Editing a minibinder against an acyl-CoA thioester hydrolase

The target was an acyl-CoA thioester hydrolase from Treponema.

Target sequence: MKKTEKQIEEEVVFNVEFYDVDSMKIVYHGKYVKYMEKARCALLNKIGYTYLDMDETGYSFPVVDIKLKYVRSLRFGDRARVKAILLEYENCLKIKYEIYNDKTGELTTRCESTQMVVEVATGETKFVCPDVFIERVRKLL

Starting binder sequence: MNYENVYRQGREHLRKKGRRVKKGKFREFLREFLRFEVERYGVELSEEEFDRLFERIFEDLWDEFER

Here is the predicted structure of the unmutated complex.
């Protein structure tokens, strides 16, 4: 008998802005990191442990690794749909992203980010994510 | 680098989780934590050197925990 397992994810949709693109009206490749951030914030909001909560509980979650694979371009006038999918939450925060052109349905970019946890008062890296974060994730599973 | 933070936090995690801890999961967490610490402090290790360091720390912590 196969087990059904929930996946925690969230999406954001927004227009490609004029200031996102180069002279060829193509989104600058570095801007995709900001697109990832938008979706990550939405995912964290769904979990109920936002960057404000991190600050209030005395932790920072620095990004330590980002991977991007560009498949197709986004252009000025396109609408981006960015899905953030939670991959790991106990040891570190690991998120996979899928970025679509919302008008065509085509995948444009695959991304992944990894964040470790640092206790602000001590500057020490923490072995696991804060208990409150883990508990809130588990409530959605 | 003396790795005291790695030992201290690994030990604390094991004591906090107690019998609920899974050896394979603890091993995975410790490896990721150590890699981040080594990179954060700019310590240059070959993969072989890193593996030897990791195995030593893991065995120290797990053997202590099992006693």
């Amino acid at each position: 008998m196969k087990k059904t397992e929930k996946q925690i994810e969230e999406e954001v949709v927004f227009n490609v802005e004029f200031y996102d693109v180069d002279s060829m009206k193509i989104v600058y490749h570095g801007k995709y990191v900001k697109y990832m951030e938008k979706a990550r914030c939405a995912l964290l909001n769904k979990i109920g442990y936002t960057y404000l909560d991190m600050d209030e509980t005395g932790y920072s979650f620095p990004v330590v690794d980002i991977k991007l694979k560009y498949v197709r371009s986004l252009r000025f006038g396109d609408r981006a749909r960015v899905k953030a999918i939670l991959l790991e939450y106990e040891n570190c925060l690991k998120i996979k992203y899928e970025i679509y052109n919302d008008k065509t349905g085509e995948l444009t970019t695959r991304c992944e980010s990894t964040q470790m946890v640092v206790e602000v008062a001590t500057g020490e890296t923490k072995f696991v994510c804060p208990d409150v974060f883990i508990e809130r994730v588990r409530k959605l599973l | 680098m003396n790795y005291e933070n790695v030992y201290r936090q690994g030990r604390e995690h094991l004591r906090k989780k107690g019998r609920r801890v899974k050896k394979g999961k603890f091993r995975e967490f410790l490896r990721e934590f150590l890699r981040f610490e080594v990179e954060r402090y700019g310590v240059e290790l070959s993969e072989e050197e890193f593996d030897r360091l990791f195995e030593r720390i893991f065995e120290d912590l797990w053997d202590e925990f099992e006693r």

Every structure and effect described here was predicted by computation rather than measured.

The first step combined K16H and R40Q, and as a result predicted affinity decreased. In the starting binder, Lys16 on helix 1 formed a salt bridge with target Asp131, while Arg40 on helix 2 hydrogen-bonded to target Thr125 and the backbone of Gly123. The variant could not be placed reliably on the target, and neither edit could be blamed alone. The starting design remained the template, the best design so far and the basis for further edits.

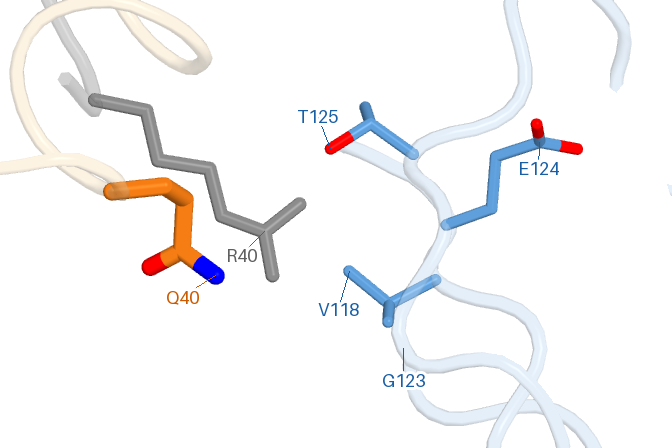
R40Q near target Gly123 and Thr125, with the old side chain gray, the new one orange and target residues blue. These views use one predicted model apiece and draw its polar contacts as dashes; only those that persist from model to model count as bonds in the text.

The F29Y mutation spared predicted affinity for the target. Binder Phe29, on helix 2, had rested against target Glu90, Asn91 and Phe127. Tyrosine kept the Asn91 and Phe127 contacts and traded Glu90 for Glu88, with which it formed a hydrogen bond. Such a bond may gain little when it merely replaces bonds to water. The edit was not kept.

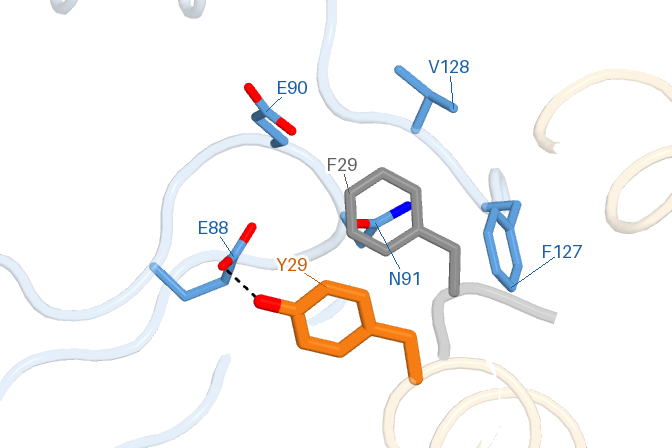
F29Y beside target Glu88, Glu90, Asn91 and Phe127.

With F29L, the binder was predicted to grip the target about as well as before. Leucine still touched target Asn91 and Phe127, though no longer Glu90, and binder Glu32 gained a salt bridge to target Lys94. Position 29 apparently did not require an aromatic ring. The template stayed as it was.

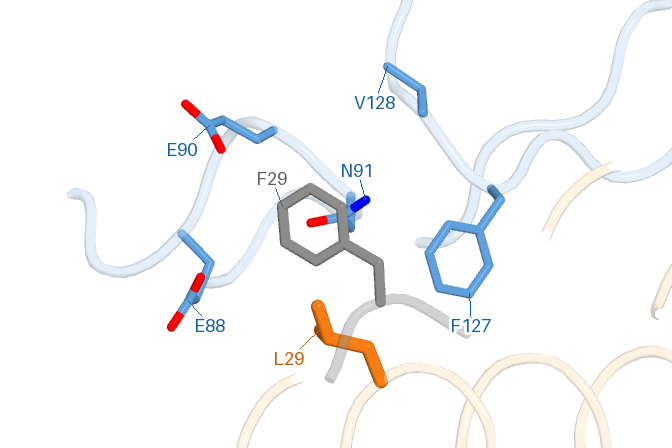
F29L beside target Glu90, Asn91 and Phe127.

Together, R8K and Q9H were expected to leave the binder holding the target less tightly. On helix 1, Arg8 had paired with target Glu124, and Gln9 had hydrogen-bonded to the target backbone at Thr125 and Phe127. No dependable bound arrangement emerged for the variant, which was dropped. Backbone bonds demand precise geometry that histidine may not have supplied, although the lysine could also have contributed.

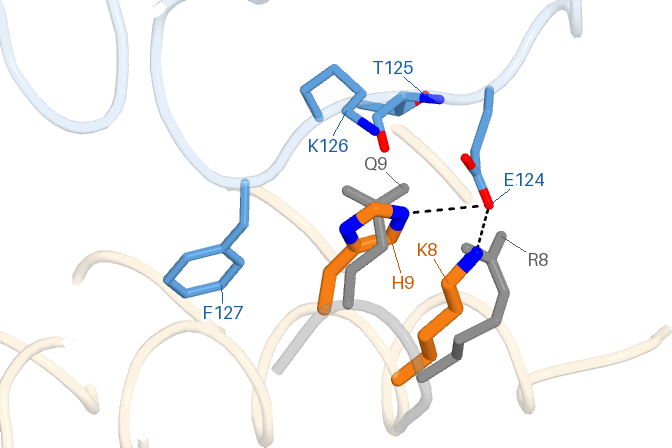
R8K and Q9H along target Glu124, Thr125, Lys126 and Phe127.

Carrying H13Y, the binder improved on the template in predicted binding. On helix 1, His13 had touched only target Phe127, whereas tyrosine also reached Val128, so the larger ring plausibly covered more of this nonpolar stretch of loop. Binder Lys17 also gained a salt bridge to target Glu90 and escaped the like charge of Arg138, while binder Lys16 lost its bridge. This variant became the template.

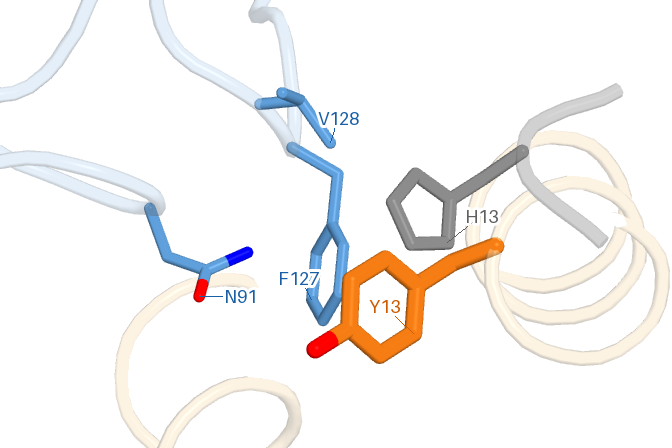
H13Y beside target Asn91, Phe127 and Val128.

The next variant bore F26D, and its computed affinity fell far below the template's. Binder Phe26, on helix 2, had lain against target Phe127, and with aspartate no trustworthy complex was obtained. A short, charged side chain was probably a poor partner for that nonpolar ring. The edit was discarded.

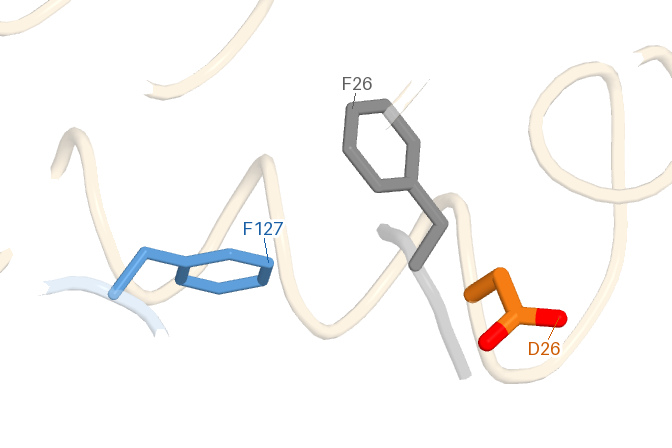
F26D beside target Phe127.

As a result of Y13A, predicted affinity decreased. Alanine still touched target Phe127 but no longer reached Val128, and binder Gln9 stopped packing against Phe127. The salt bridge from binder Lys16 to target Asp131 returned without making up the loss, suggesting that covering the loop mattered more. Tyr13 stayed.

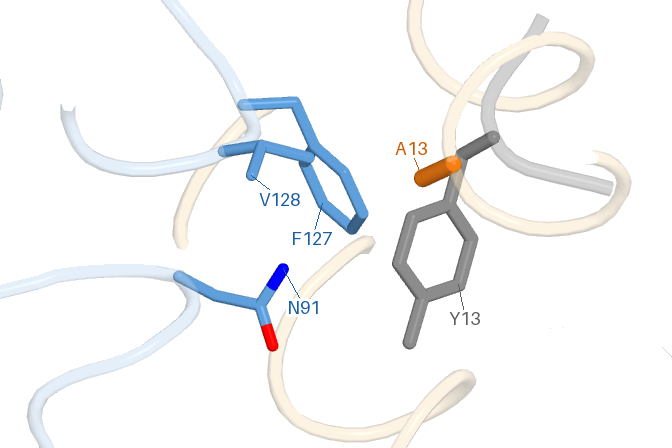
Y13A beside target Asn91, Phe127 and Val128.

The double mutation F29Y and F33H compromised modelled affinity. Binder Phe33, on helix 2, had contacted target Met116, Thr125, Lys126 and Phe127, but histidine retained only Met116 and Phe127. Binder Tyr29 bonded to target Glu88 and lost Phe127. Because F29Y alone had been neutral on the earlier template, the smaller, more polar histidine was the likelier cause. Neither edit was kept.

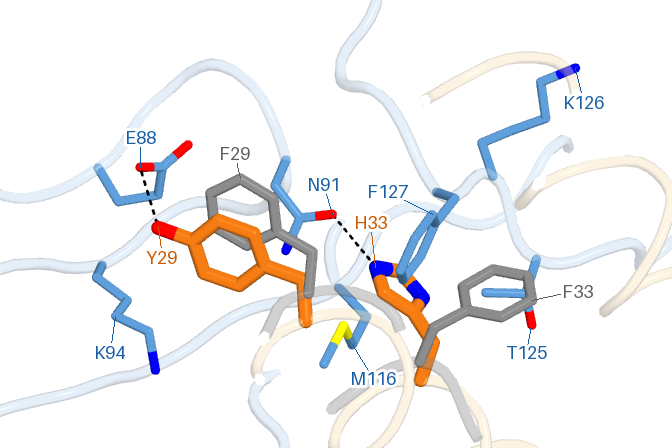
F29Y and F33H among target Glu88, Asn91, Met116, Thr125 and Phe127.

With F33Q, the binder was predicted to grip the target far worse, and the edit was rejected. Glutamine put a polar amide where the ring had met target Met116 and the loop from Thr125 to Phe127, and the binder's placement became uncertain. This lone edit suggested that the site needed a large nonpolar side chain.

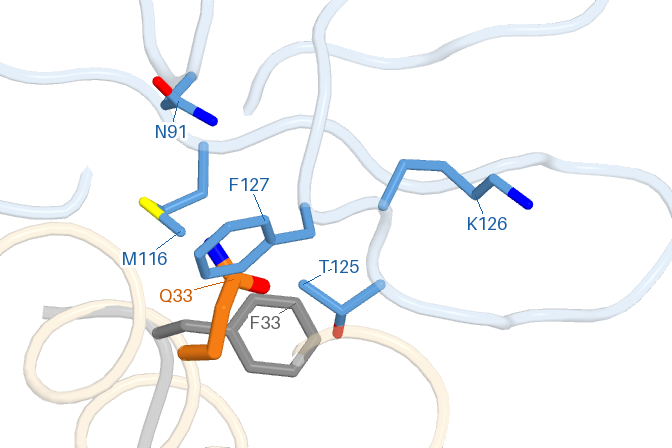
F33Q, laid onto the earlier design's pose, near target Met116, Thr125 and Phe127.

E32D and R40P were together expected to leave the binder less tightly bound. On helix 2, Glu32 had formed a salt bridge with target Lys94, whereas the shorter aspartate only grazed Lys94 and Asn91. Proline lost the arginine's hold on target Val118, Gly123 and Thr125 and, lacking a backbone amide hydrogen, may also have disturbed the helix. The effects could not be separated, and both edits were dropped.

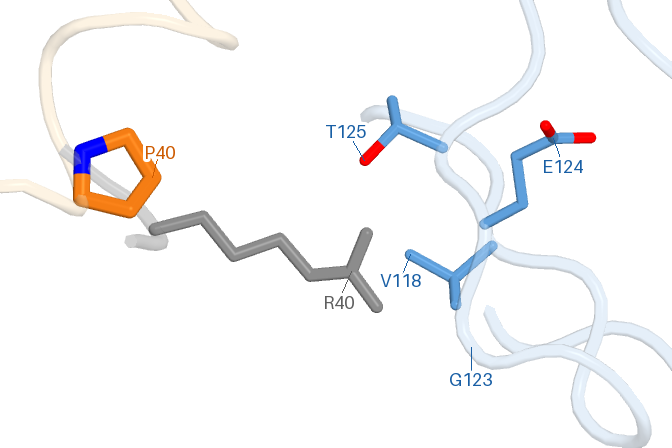
R40P near target Val118, Gly123 and Thr125.

Carrying F29Q and F36L, the binder was impaired in predicted binding relative to the template. Its Gln29 kept target Asn91 and Phe127, adding a hydrogen bond to the former. Binder Phe36, on helix 2, had spanned target Val64, Met116, Val118 and Thr125, but leucine reached only Val64 and Met116. That reduced coverage may have been costly, though neither edit was isolated. The template was retained.

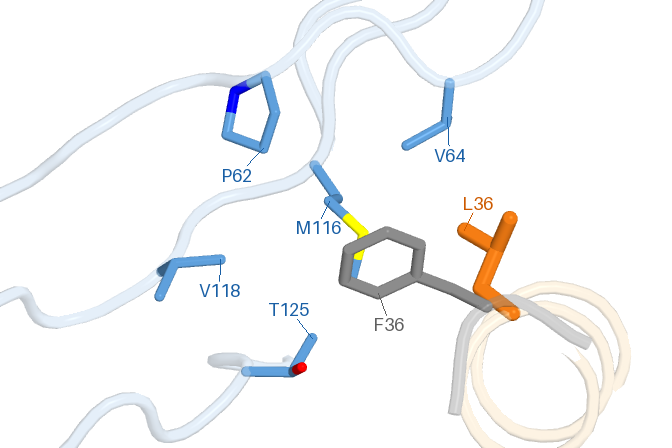
F36L facing target Val64, Met116, Val118 and Thr125.

A variant with F36Q alone followed, and its computed affinity decreased sharply. The modelled complex was too uncertain for new contacts to be read. Glutamine probably suited the largely hydrophobic patch of target Val64, Met116 and Val118 poorly, since burying an amide without bonding partners is costly. Binder Phe36 stayed.

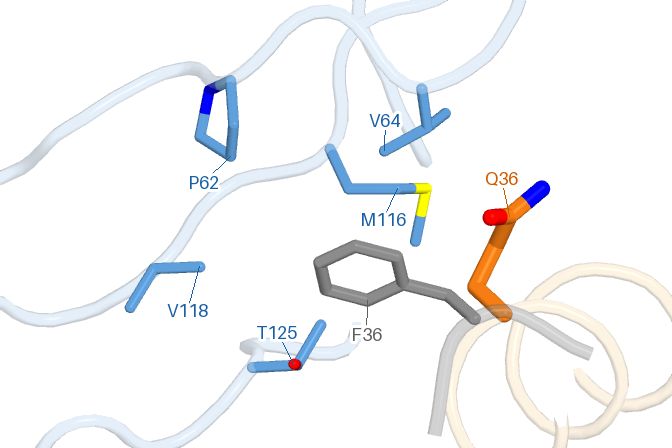
F36Q facing target Pro62, Val64, Met116 and Val118.

As a result of F33I and E37K, predicted affinity dropped steeply. The pair removed from helix 2 both the ring beside target Met116 and Phe127 and the glutamate that had hydrogen-bonded to target Thr125. No convincing binding mode remained. The loss agreed with a need for Phe33, but the charge reversal could also have been responsible. Both edits were discarded.

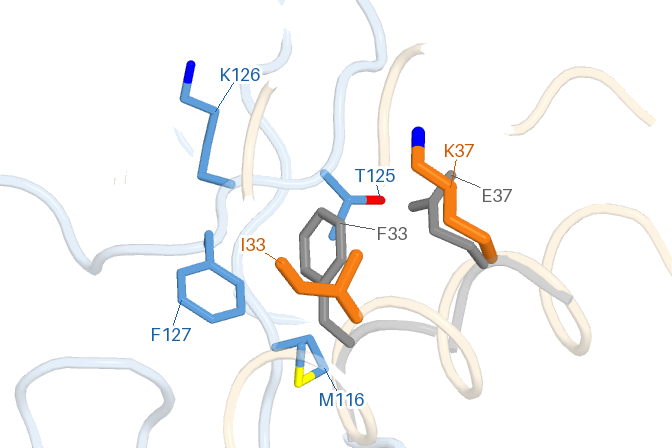
F33I and E37K, laid onto the earlier design's pose, near target Met116, Thr125 and Phe127.

The Y13A and F26L mutations compromised predicted affinity and were not kept. Binder Ala13 again fell short of target Val128, while binder Leu26 preserved the contact with target Phe127. Since Y13A alone had caused a broadly similar decline, leucine at position 26 appeared better tolerated than aspartate.

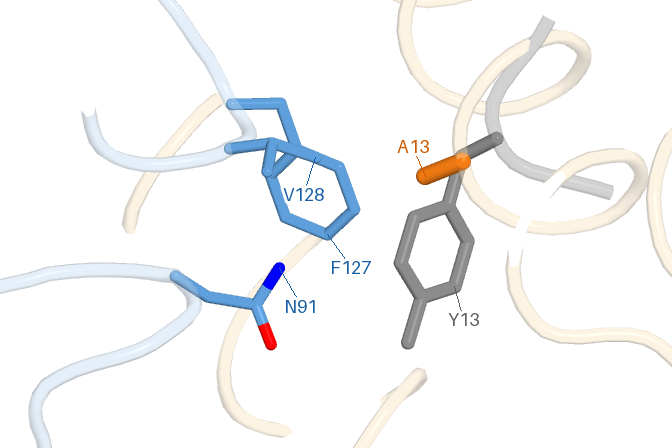
Y13A near target Asn91, Phe127 and Val128.

With E32L and R40K, the binder was predicted to grip the target far better. Position 32 gave up its salt bridge to target Lys94, and the leucine settled against target Cys92, Thr114 and Met116, while binder Glu28 took over the bridge. Binder Lys40 kept the hydrogen bonds to target Gly123 and Thr125 but lost Val118, and binder Phe36 extended to target Pro62. A wider hydrophobic contact was a plausible explanation, although neither edit was tested alone. Both entered the template.

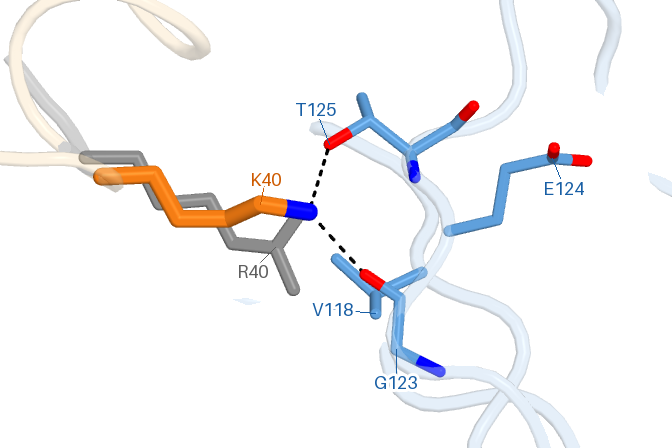
R40K near target Val118, Gly123 and Thr125.

N5Y and F29H were expected to leave the binder holding on about as tightly. On helix 1, Tyr5 kept the asparagine's contact with target Glu124 and bonded to the Thr125 backbone. Binder His29 exchanged target Glu88 for Met116 and bonded to the Phe127 backbone. However, binder Arg8 lost its salt bridge and Gln9 its bonds to the target backbone, so gains and losses may have cancelled. The template did not change.

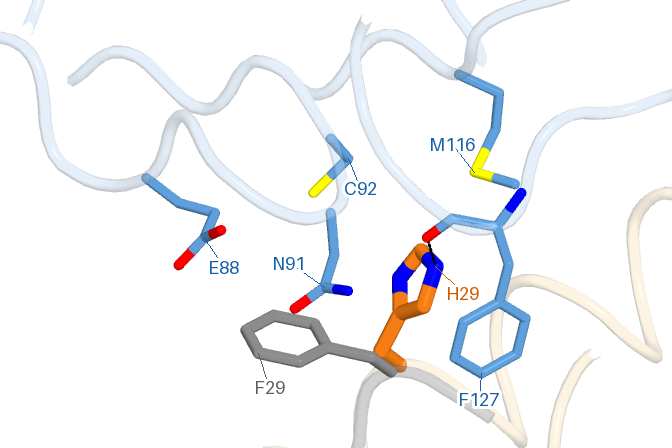
F29H among target Asn91, Met116 and Phe127.

Carrying Y13H and V21A, the binder was greatly impaired in modelled binding. In this template Tyr13 touched target Asn91, Phe127 and Val128, of which histidine kept only Phe127. Position 21, in a binder loop, made no lasting target contact as valine or alanine. Losing tyrosine probably contributed, but the contacts did not fully explain so large a decline. Both edits were rejected.

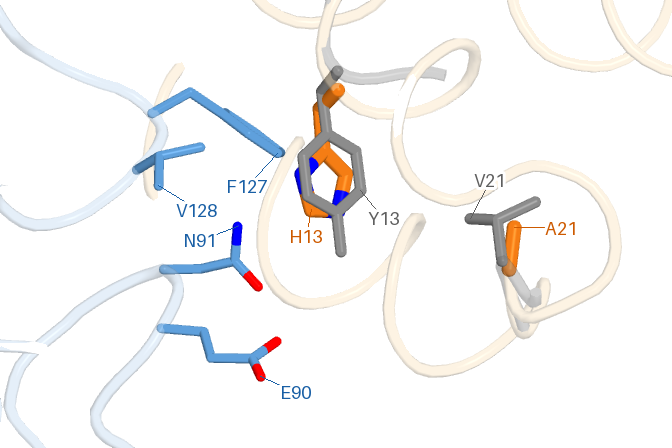
Y13H and V21A with target Glu90, Asn91, Phe127 and Val128.

Another variant combined L32Y and F36I, and its predicted affinity lay far below the template's. Binder Tyr32 left target Cys92 and reached Val64 and Asp65, hydrogen-bonding to the latter. Binder Ile36 lost the ring's contacts with target Pro62 and Val118, and binder Lys40 lost its bond to target Thr125. The new bond apparently could not offset these losses, whichever edit caused them, and the pair was dropped.

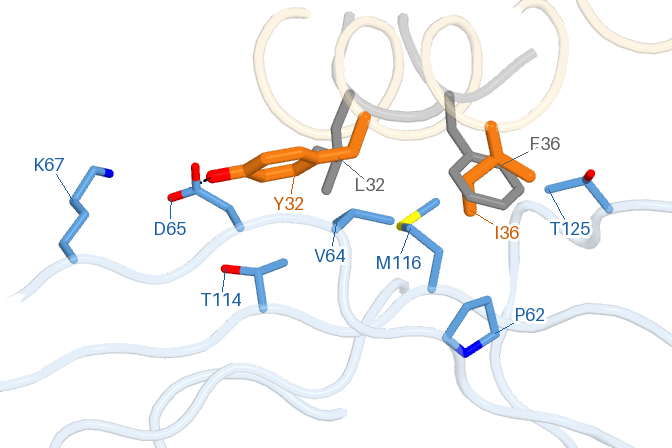
L32Y and F36I among target Pro62, Val64, Asp65, Thr114 and Met116.

As a result of N5S and G10A, predicted affinity increased. Binder Ser5 hydrogen-bonded to target Glu124, which asparagine had merely touched. Also on helix 1, Ala10 placed a methyl group against target Phe127, where glycine had made no stable contact. Alanine favors helices more than glycine does, which may also have helped, but credit belonged to the pair. Both edits were kept.

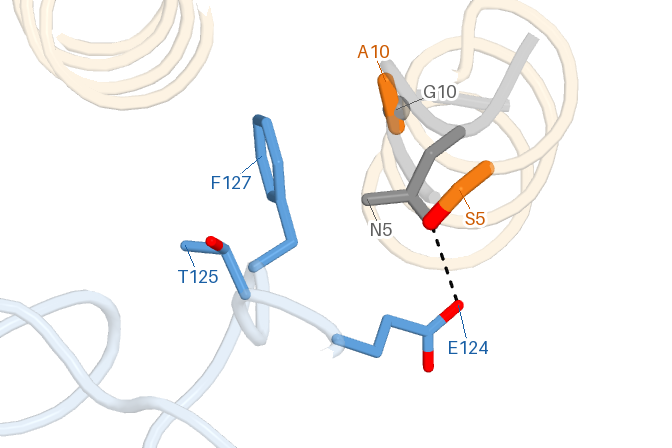
N5S and G10A beside target Glu124, Thr125 and Phe127.

The best design overall therefore carried N5S, G10A, H13Y, E32L and R40K. It was predicted to bind far better than the starting design, with a confidently modelled interface.

Final binder sequence: MNYESVYRQAREYLRKKGRRVKKGKFREFLRLFLRFEVEKYGVELSEEEFDRLFERIFEDLWDEFER

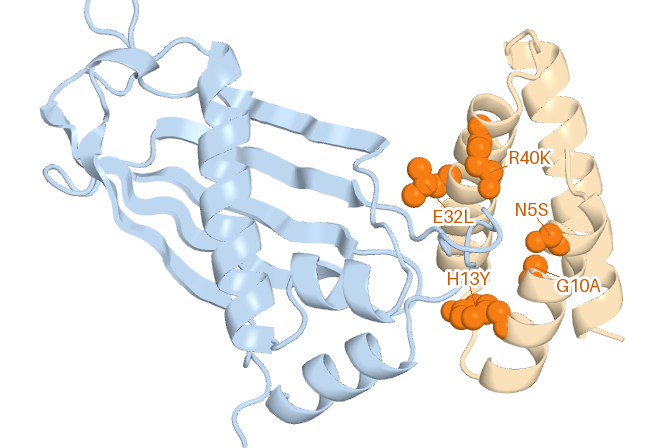
The whole final complex, with the target pale blue, the binder pale orange and side chains that differ from the start as orange spheres.

Taken together, the predictions favored a binder that surrounded target Phe127 with largely nonpolar side chains: Ala10 and Tyr13 from helix 1, and Phe26, Phe29, Leu30 and Phe33 from helix 2. Tyrosine at position 13, which also reached target Val128, outperformed histidine and alanine, whereas position 29 accepted several substitutes. The favored design extended this packing onto target Met116 with Leu32, and across target Pro62, Val64, Met116 and Val118 with the broad ring of Phe36.

Around that core, the predictions favored polar side chains that fastened the target loop from Gly123 to Phe127. Binder Ser5 and Arg8 engaged target Glu124, binder Gln9 bonded to the loop's backbone, and binder Glu37 and Lys40 held target Thr125, with the lysine also reaching the Gly123 backbone. The clearest things to avoid were aspartate at binder position 26, glutamine at 33 or 36, and a smaller residue at 13. Aliphatic replacements at 33 or 36 and proline at 40 also fared poorly, though only in combination with other edits. An added hydrogen bond or salt bridge did not by itself ensure better predicted binding, particularly when nonpolar coverage was lost.